# Minibinder substitutions against an adenylyltransferase/cytidyltransferase family protein

The target was an adenylyltransferase/cytidyltransferase family protein from a Gracilibacteria bacterium.

Target sequence: MSSAEQTPTDAKNRSKNSPKKHFSHVMCFGTFDIFHPGHEYYLTEASRFADHMTIVIARDHRVFSGKGRDPVHTELLRRDIVERSFPDASVILGNESDIFAPIRDLHPDLLVFGYDQKVPESKIREIFPHIEIVRVGGYEVDKYKSSILRNEIKIQN

Starting binder: MPLTESEIDRVERSDNEPARFYLRLIQEFAEEARHSGGEKRRELRQHVRGLREFLRRLMRANGI

Here is the predicted structure of the unmutated complex.
Amino acid sequence: MSSAEQTPTDAKNRSKNSPKKHFSHVMCFGTFDIFHPGHEYYLTEASRFADHMTIVIARDHRVFSGKGRDPVHTELLRRDIVERSFPDASVILGNESDIFAPIRDLHPDLLVFGYDQKVPESKIREIFPHIEIVRVGGYEVDKYKSSILRNEIKIQN
Amino acid sequence: MPLTESEIDRVERSDNEPARFYLRLIQEFAEEARHSGGEKRRELRQHVRGLREFLRRLMRANGI
């Protein structure tokens, strides 16, 4: 039960430095309400891991349930904006009742999340032990989050 | 209401990347609507109307 050949850091680093298109199918998740360069960075980095990318758009009611407010753009608009920005990806609406349905139905071999995205990672690993999970860094996230909040406050006023 | 030439010019001259992004989306969805029919055309026109309203709010919020 000894693994003295590699340090955990070295093994982890090699695993995380996978080459472009290392996987067959990456799946990404998000609300993507007011689409901005941080979203673009996340999806661009995710797309480099796989031959095909599916992007799952959070449904309106799930956004309301999770954040206590409606999104600025409807789920259909959010889907169409992302699809236009990433025309080679498959952009779909999430399942109304089962957040795991896209993973179960489409069988990605990689899930990519944003660096601070709240996800039930332990539950995902329990249900889908063979799917790899990677997190990518943010790009000017605080700047764009502040801009979104400022606009929402002014719209409400 | 369609964006005015002045609104378009102000956005294009600004350094505000979100505003320029939304202007591009409006133009692209409007063009796609012109080449679509039925429910898709109606949906795209609804997108364009909503995006124009949002862009105007964004312009006001950012002094454009």

All structures and effects described here came from structure prediction, not measurement, and real binding may differ.

## p.Leu58Phe

Leu58, in the binder's third helix, had no consistent contact with the target. Replacing it with phenylalanine was predicted to impair binding relative to the starting design, the first incumbent. The ring found no partner either, and binder Tyr22 lost its hydrogen bond to target His73, so the extra bulk may have disturbed nearby packing.

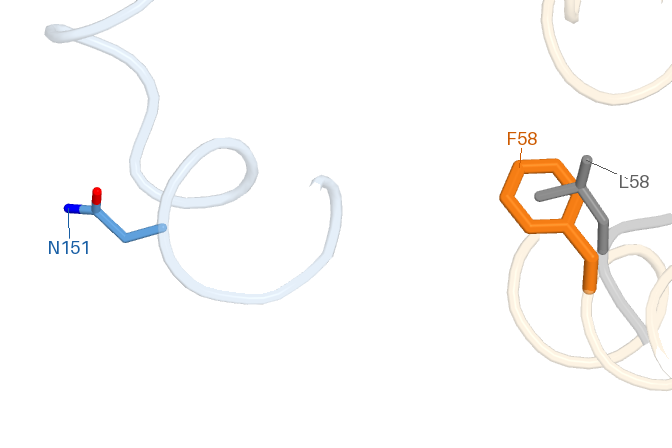
Position 58 in p.Leu58Phe near target Asn151, with the old side chain gray, the new one orange and target residues blue. Throughout, dashed lines are the polar contacts of just the one model drawn; the description keeps to bonds found in a majority of the models.

## p.His47Thr

On the same helix, His47 lay against target Leu76, Leu77 and Asp80 and hydrogen-bonded to the aspartate. With threonine there, computed binding went down sharply, and the model could not place the binder reliably. A short, branched side chain probably could not both cover the leucines and reach Asp80.

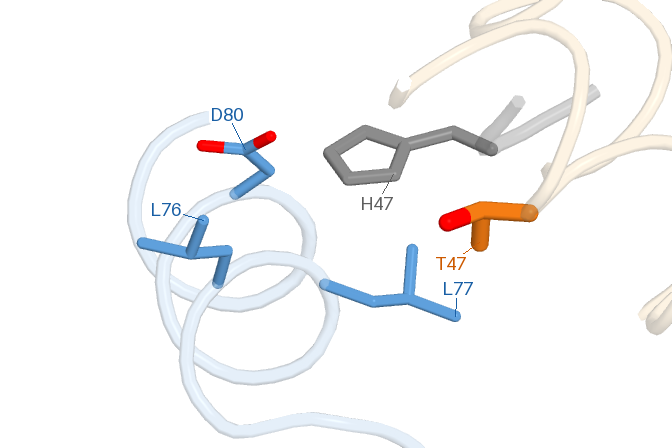
The p.His47Thr site with target Leu76, Leu77 and Asp80.

## p.Ala61Glu

Ala61, near the end of the third helix, touched target Lys154. Glutamate left predicted binding about the same, and the incumbent stayed. Despite the opposite charges, Glu61 formed no lasting contact with the lysine, which suggested that this edge of the interface contributed little.

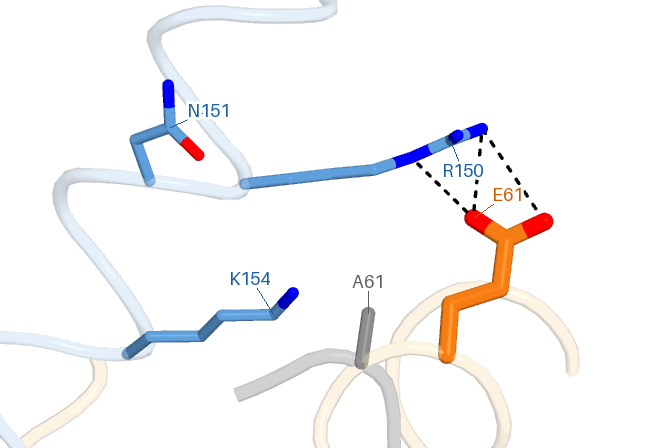
Target Arg150, Asn151 and Lys154 around p.Ala61Glu.

## p.Tyr22Phe + p.Glu28Asp

Both positions were in the binder's second helix. Tyr22 contacted target Ile34 and His73, hydrogen-bonding to the latter, while Glu28 leaned on target Arg84 and formed a salt bridge with it. The candidate was expected to be a much weaker binder.

Phe22 kept the packing but had no hydroxyl for the hydrogen bond, and the shorter Asp28 only grazed Arg84. The binder also shifted, and its Arg57 left target Ile155. Either substitution, or both, could have been responsible.

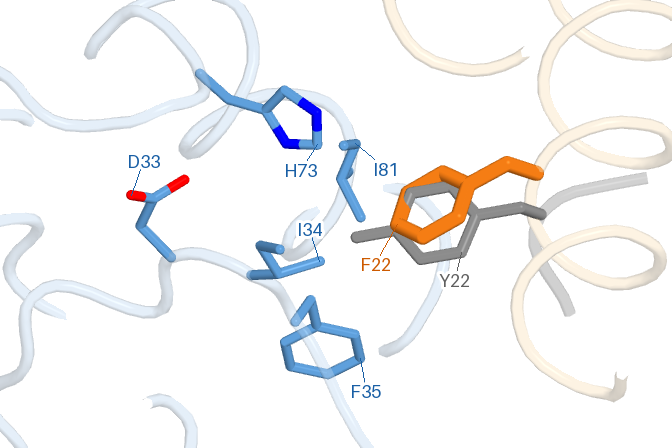
The p.Tyr22Phe substitution beside target Ile34, Phe35, His73 and Ile81.

## p.Glu28Trp

Here Glu28, the salt-bridge partner of target Arg84, became tryptophan. Computed binding hardly moved, so the substitution was not kept. The indole rested against Arg84, while binder Phe29 and Glu32 lost their contacts with that arginine and binder Arg57 lost target Ile155. A broad ring against the arginine may have offset those losses.

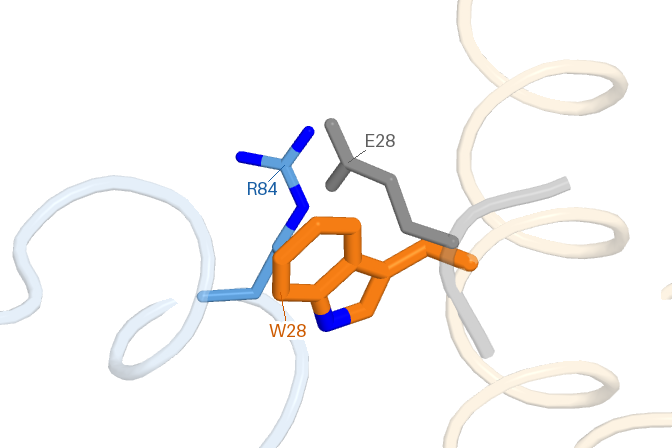
Target Arg84 next to p.Glu28Trp.

## p.Phe54Ile

From the third helix, Phe54 reached target Ile34, Val72, His73 and Ile155. Isoleucine was predicted to impair binding severely. It retained Val72 and picked up target Ile153 but gave up the rest, and binder Arg57 came away from Ile155. Hydrophobicity alone was apparently insufficient where a wide ring had bridged several target loops.

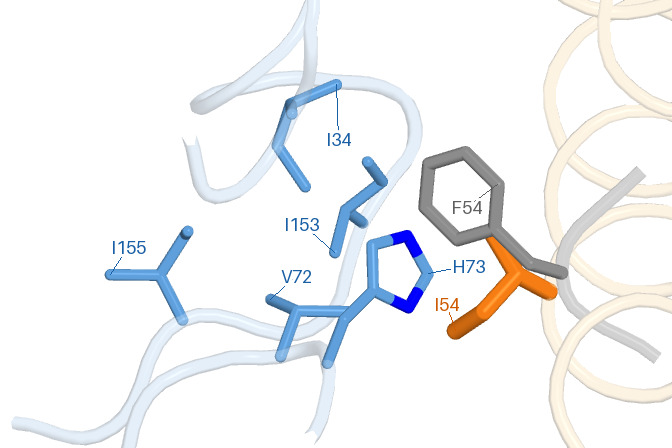
The p.Phe54Ile site among target Ile34, Val72, His73, Ile153 and Ile155.

## p.Leu25Met

Leu25, in the second helix, sat against target Ile81. Methionine was predicted to improve binding, and this candidate became the incumbent. Met25 kept Ile81 and also reached target Arg84, probably because a longer, flexible chain could follow the surface between them. Binder Arg57 lost target Ile155, evidently a dispensable contact.

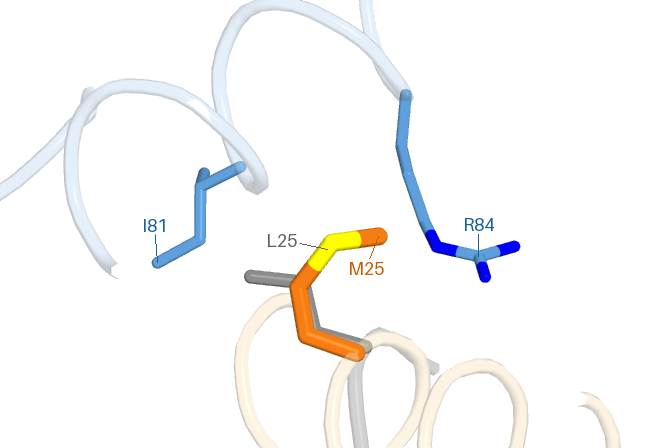
Target Ile81 and Arg84 beside p.Leu25Met.

## p.Leu51Ala

Leu51, in the third helix, met target Leu77. Trimming it to alanine sent computed binding far below that of the Met25 incumbent. Ala51 scarcely reached Leu77, and binder Tyr22 lost both target Ile34 and a hydrogen bond to the target's Phe35 backbone. The missing bulk likely left a gap that loosened neighboring contacts.

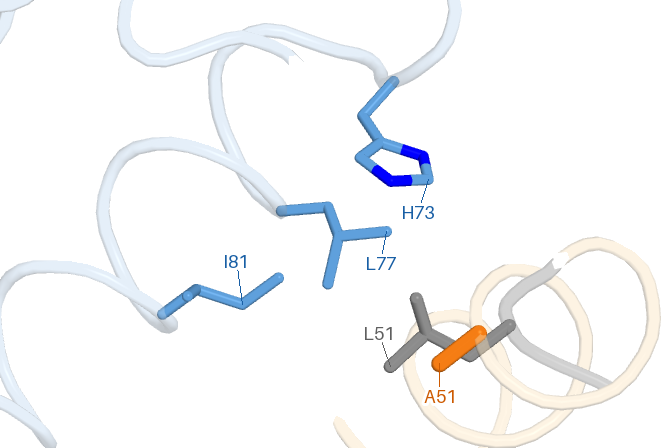
The p.Leu51Ala site with target His73, Leu77 and Ile81.

## p.Tyr22Met

In the incumbent, Tyr22 touched target Ile34 and hydrogen-bonded to the backbone of target Phe35. The methionine candidate was expected to be a far weaker binder. No dependable binding arrangement emerged, plausibly because methionine offered neither the rigid ring nor the hydroxyl that had anchored this target loop.

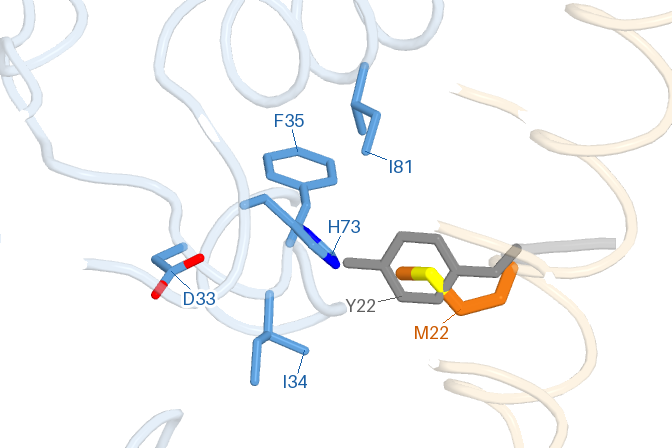
Target Asp33, Ile34, Phe35, His73 and Ile81 around p.Tyr22Met.

## p.Tyr22Phe + p.Leu58Phe

This candidate changed Tyr22, with its Ile34 contact and Phe35 backbone bond on the target, and Leu58, which by now touched target Ile153. Computed binding fell steeply, and the binder's placement was uncertain. Losing the hydroxyl fitted the earlier results at position 22, but Phe58 had been unfavorable by itself, so their shares could not be separated.

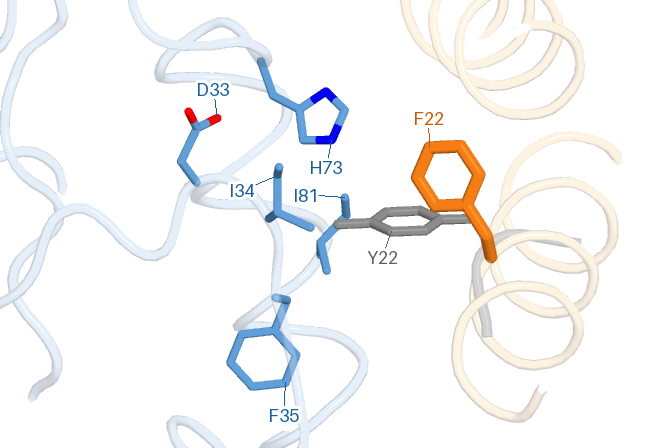
The p.Tyr22Phe substitution, overlaid on the earlier design's pose, near target Ile34, Phe35 and His73.

## p.Phe29Arg

Phe29, in the second helix, covered target Leu77, Asp80, Ile81 and Arg84. Arginine was predicted to impair binding greatly. It formed a salt bridge with Asp80 but abandoned Leu77 and Ile81, and it brought positive charge against Arg84, as did binder Lys40.

Binder Phe21 also lost target Ile81, Tyr22 lost its backbone hydrogen bond, and Glu28 lost its salt bridge. The new ion pair seemingly could not repay the lost hydrophobic cover and added repulsion.

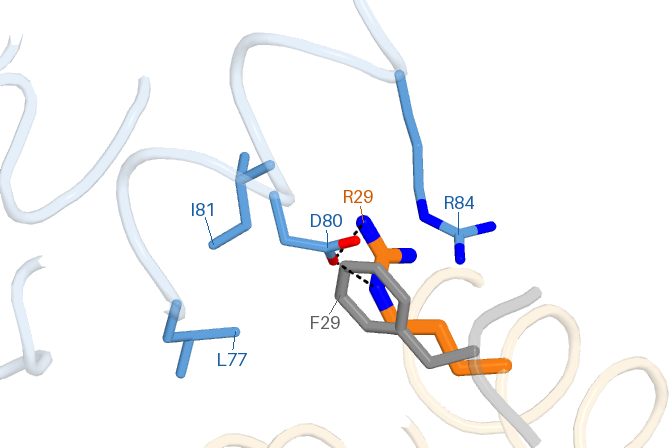
The p.Phe29Arg site facing target Leu77, Asp80, Ile81 and Arg84.

## p.Glu32Gln

Further along that helix, Glu32 touched target Arg84 and made a salt bridge with it. Its neutral counterpart, glutamine, was expected to bind about equally well and was not adopted. Gln32 merely brushed the arginine, suggesting that this bridge was worth little, perhaps because binder Glu28 already supplied one.

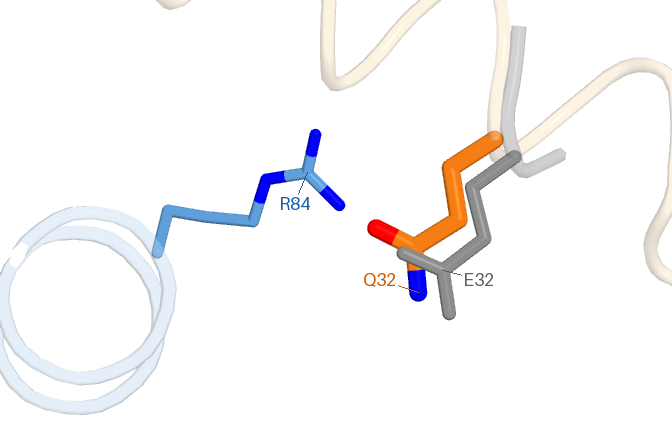
Target Arg84 beside p.Glu32Gln.

## p.Glu28Phe

Glu28, still paired with target Arg84, was next changed to phenylalanine. Computed binding dropped a long way. The ring lay against Arg84 in place of the salt bridge, and binder Phe29 lost hold of that arginine. Tryptophan had made similar contacts at no clear cost, though before Met25 was introduced, so the contacts did not explain the difference.

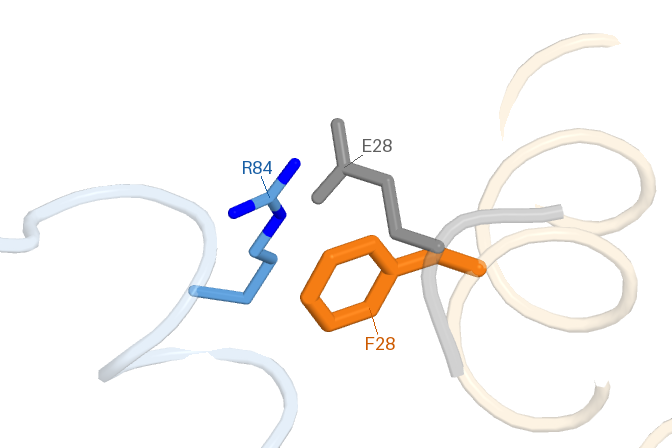
The p.Glu28Phe site with target Arg84.

## p.Met1Gln + p.Met25Arg

Met1, at the binder's amino terminus, had no regular partner on the target, whereas Met25 contacted target Ile81 and Arg84. Together the substitutions were expected to give a much weaker binder.

Gln1 remained unengaged. Arg25 touched Arg84 and hydrogen-bonded to target Ser85 but left Ile81, and binder Phe29 lost target Leu77. A charge on this hydrophobic patch was the likelier cause, although neither substitution was tested alone.

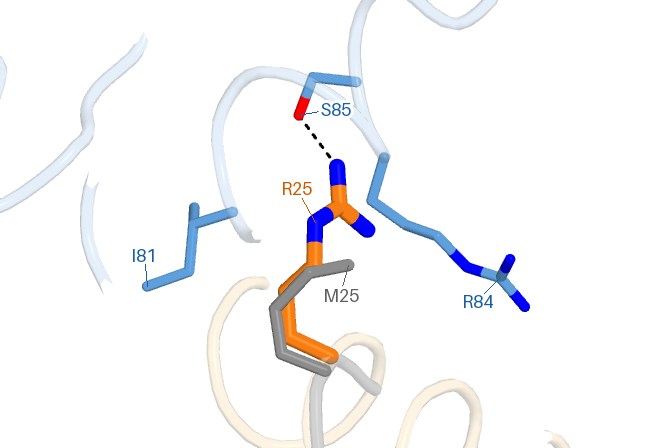
Target Ile81, Arg84 and Ser85 around p.Met25Arg.

## p.Glu43Arg

Glu43, in the third helix, formed a salt bridge with target Arg79 but sat near the like charge of target Asp80. Computed binding went up with the charge reversed, making this the new incumbent.

Arg43 paired with Asp80 and lay along target Leu76, while now facing a like charge in Arg79. Since each version had both attraction and repulsion, the gain may have come from the added Leu76 packing or a better-placed salt bridge.

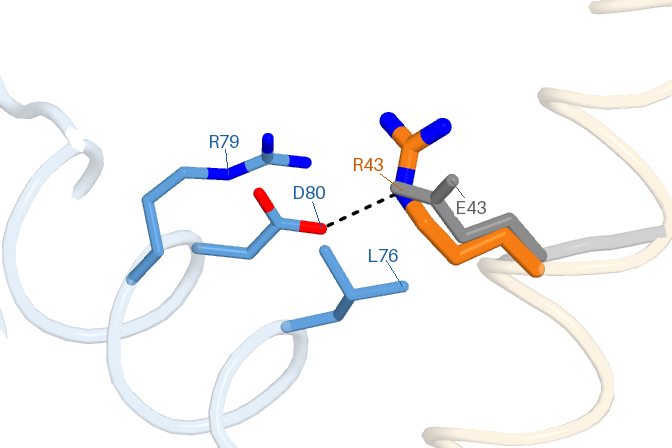
The p.Glu43Arg site with target Leu76, Arg79 and Asp80.

## p.Glu17Arg + p.Pro18Ile

At the start of the second helix, Glu17 only skimmed target Pro37 and Tyr144, and Pro18 made no persistent contact. The pair of substitutions was predicted to improve binding, and both joined Met25 and Arg43 in the incumbent.

Arg17 settled against Pro37 and hydrogen-bonded to target Tyr139, while Ile18 nestled among target His36, Tyr144 and Leu149. Binder Tyr22 traded target Ile34 for Ile81, and binder Phe29 lost target Leu77. Extending the interface probably drove the gain, but neither substitution could be credited separately.

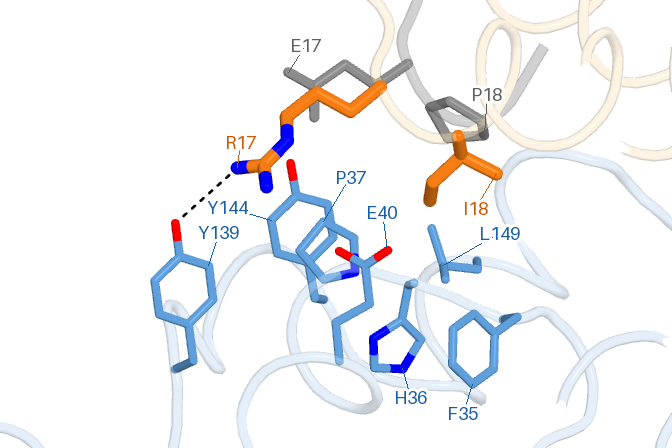
The p.Glu17Arg + p.Pro18Ile pair near target His36, Pro37, Tyr139, Tyr144 and Leu149.

## p.His47Tyr

His47 still contacted target Leu76, Leu77 and Asp80, with a hydrogen bond to Asp80. Tyrosine made no appreciable difference to predicted binding, so histidine stayed.

Tyr47 preserved those interactions and added a hydrogen bond to the Leu76 backbone, and binder Phe29 regained Leu77. However, binder Tyr22 lost its hydrogen bond to target His73, Glu28 its packing against target Arg84, and Arg43 its Leu76 contact. The gains and losses appeared to cancel.

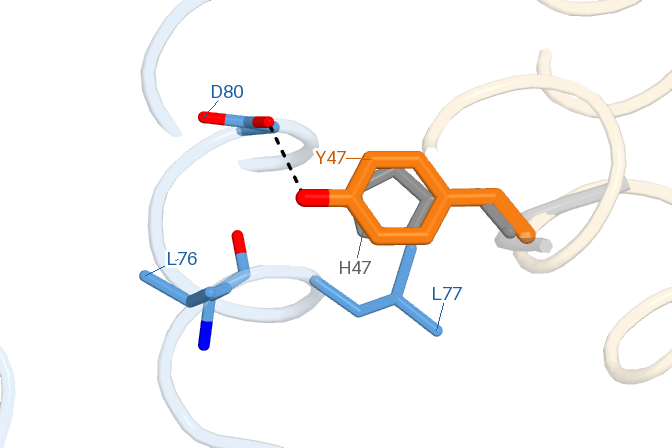
Target Leu76, Leu77 and Asp80 around p.His47Tyr.

## p.Phe54Leu + p.Ala61Arg

Phe54 now spanned target Ile34, Val72, His73, Ile153 and Ile155, and Ala61 touched Ile153. This candidate was expected to be a weaker binder than the incumbent.

Leu54 held only His73 and Ile153. Arg61 reached target Glu152 and Lys154, putting like charges together at the lysine. Binder Arg57 gained Ile153, but Tyr22 lost its packing with target His73 and Ile81. The reduced coverage echoed Ile54, though repulsion at Arg61 could also have contributed.

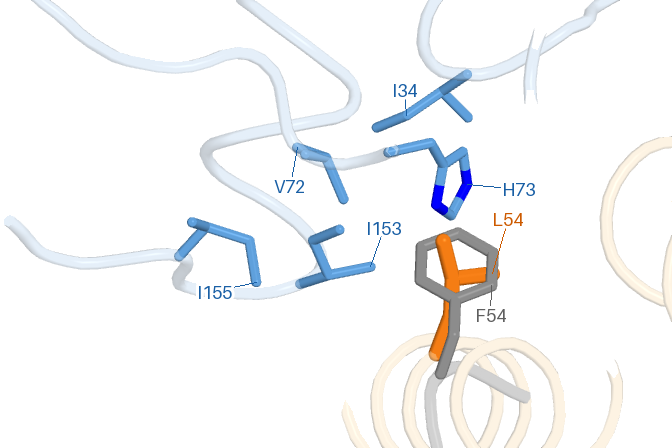
The p.Phe54Leu site among target Ile34, Val72, His73, Ile153 and Ile155.

## p.Phe21Leu + p.Phe29Trp

In the second helix, Phe21 contacted target Phe35 and Ile81, and Phe29 contacted target Asp80, Ile81 and Arg84. Computed binding went down when both were replaced, and the incumbent stood.

Leu21 kept only Phe35, while Trp29 added target Leu77 and binder Ile18 gained target Ile34. Binder Tyr22 lost Ile81. Around Arg84, binder Glu28 lost its packing, Glu32 lost its salt bridge, and Arg24 brought a like charge close. Thinner cover of Ile81 or disruption near Arg84 could each have been the cause.

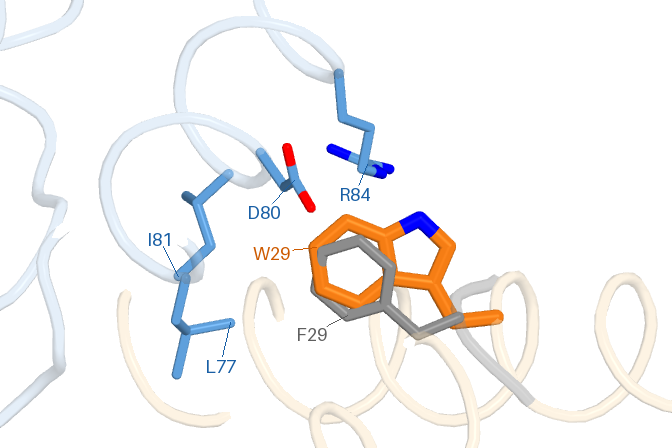
The p.Phe29Trp substitution facing target Leu77, Asp80, Ile81 and Arg84.

## The final design and what the target wants

The best design carried p.Glu17Arg + p.Pro18Ile + p.Leu25Met + p.Glu43Arg. It was expected to be a far stronger binder than the starting design, and its interface was modelled with confidence.

Final binder: MPLTESEIDRVERSDNRIARFYLRMIQEFAEEARHSGGEKRRRLRQHVRGLREFLRRLMRANGI

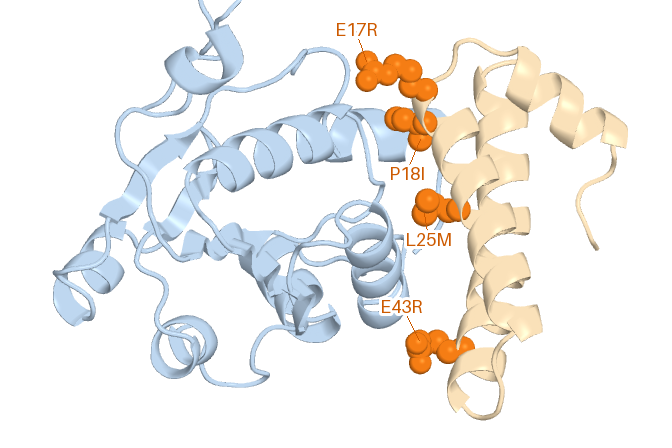
The final complex, with the target pale blue, the binder pale orange and side chains that differ from the start as orange spheres.

The predictions favored hydrophobic cover of the target helix bearing Leu77 and Ile81, supplied by the binder's Phe21, flexible Met25, Phe29 and Leu51. Toward the target's loops, they favored a broad aromatic ring at binder position 54 and tyrosine at 22, whose hydroxyl could reach target His73 and the Phe35 backbone. Binder position 47 suited a ring able to hydrogen-bond to target Asp80, either histidine or tyrosine.

Around that core, the predictions preferred binder Arg43 by target Leu76 and Asp80, and the Arg17 and Ile18 pair against the patch around target Pro37, Tyr139, Tyr144 and Leu149. Glutamate was the safest choice at binder position 28, opposite target Arg84, while positions 32 and 61 each tolerated a change of charge.

The changes to avoid, by these predictions, were smaller side chains at binder positions 47, 51 and 54, replacement of Tyr22, phenylalanine at 28 or 58, and arginine at 29 and probably 25. A new salt bridge or hydrogen bond did not make up for uncovering the target's hydrophobic surface.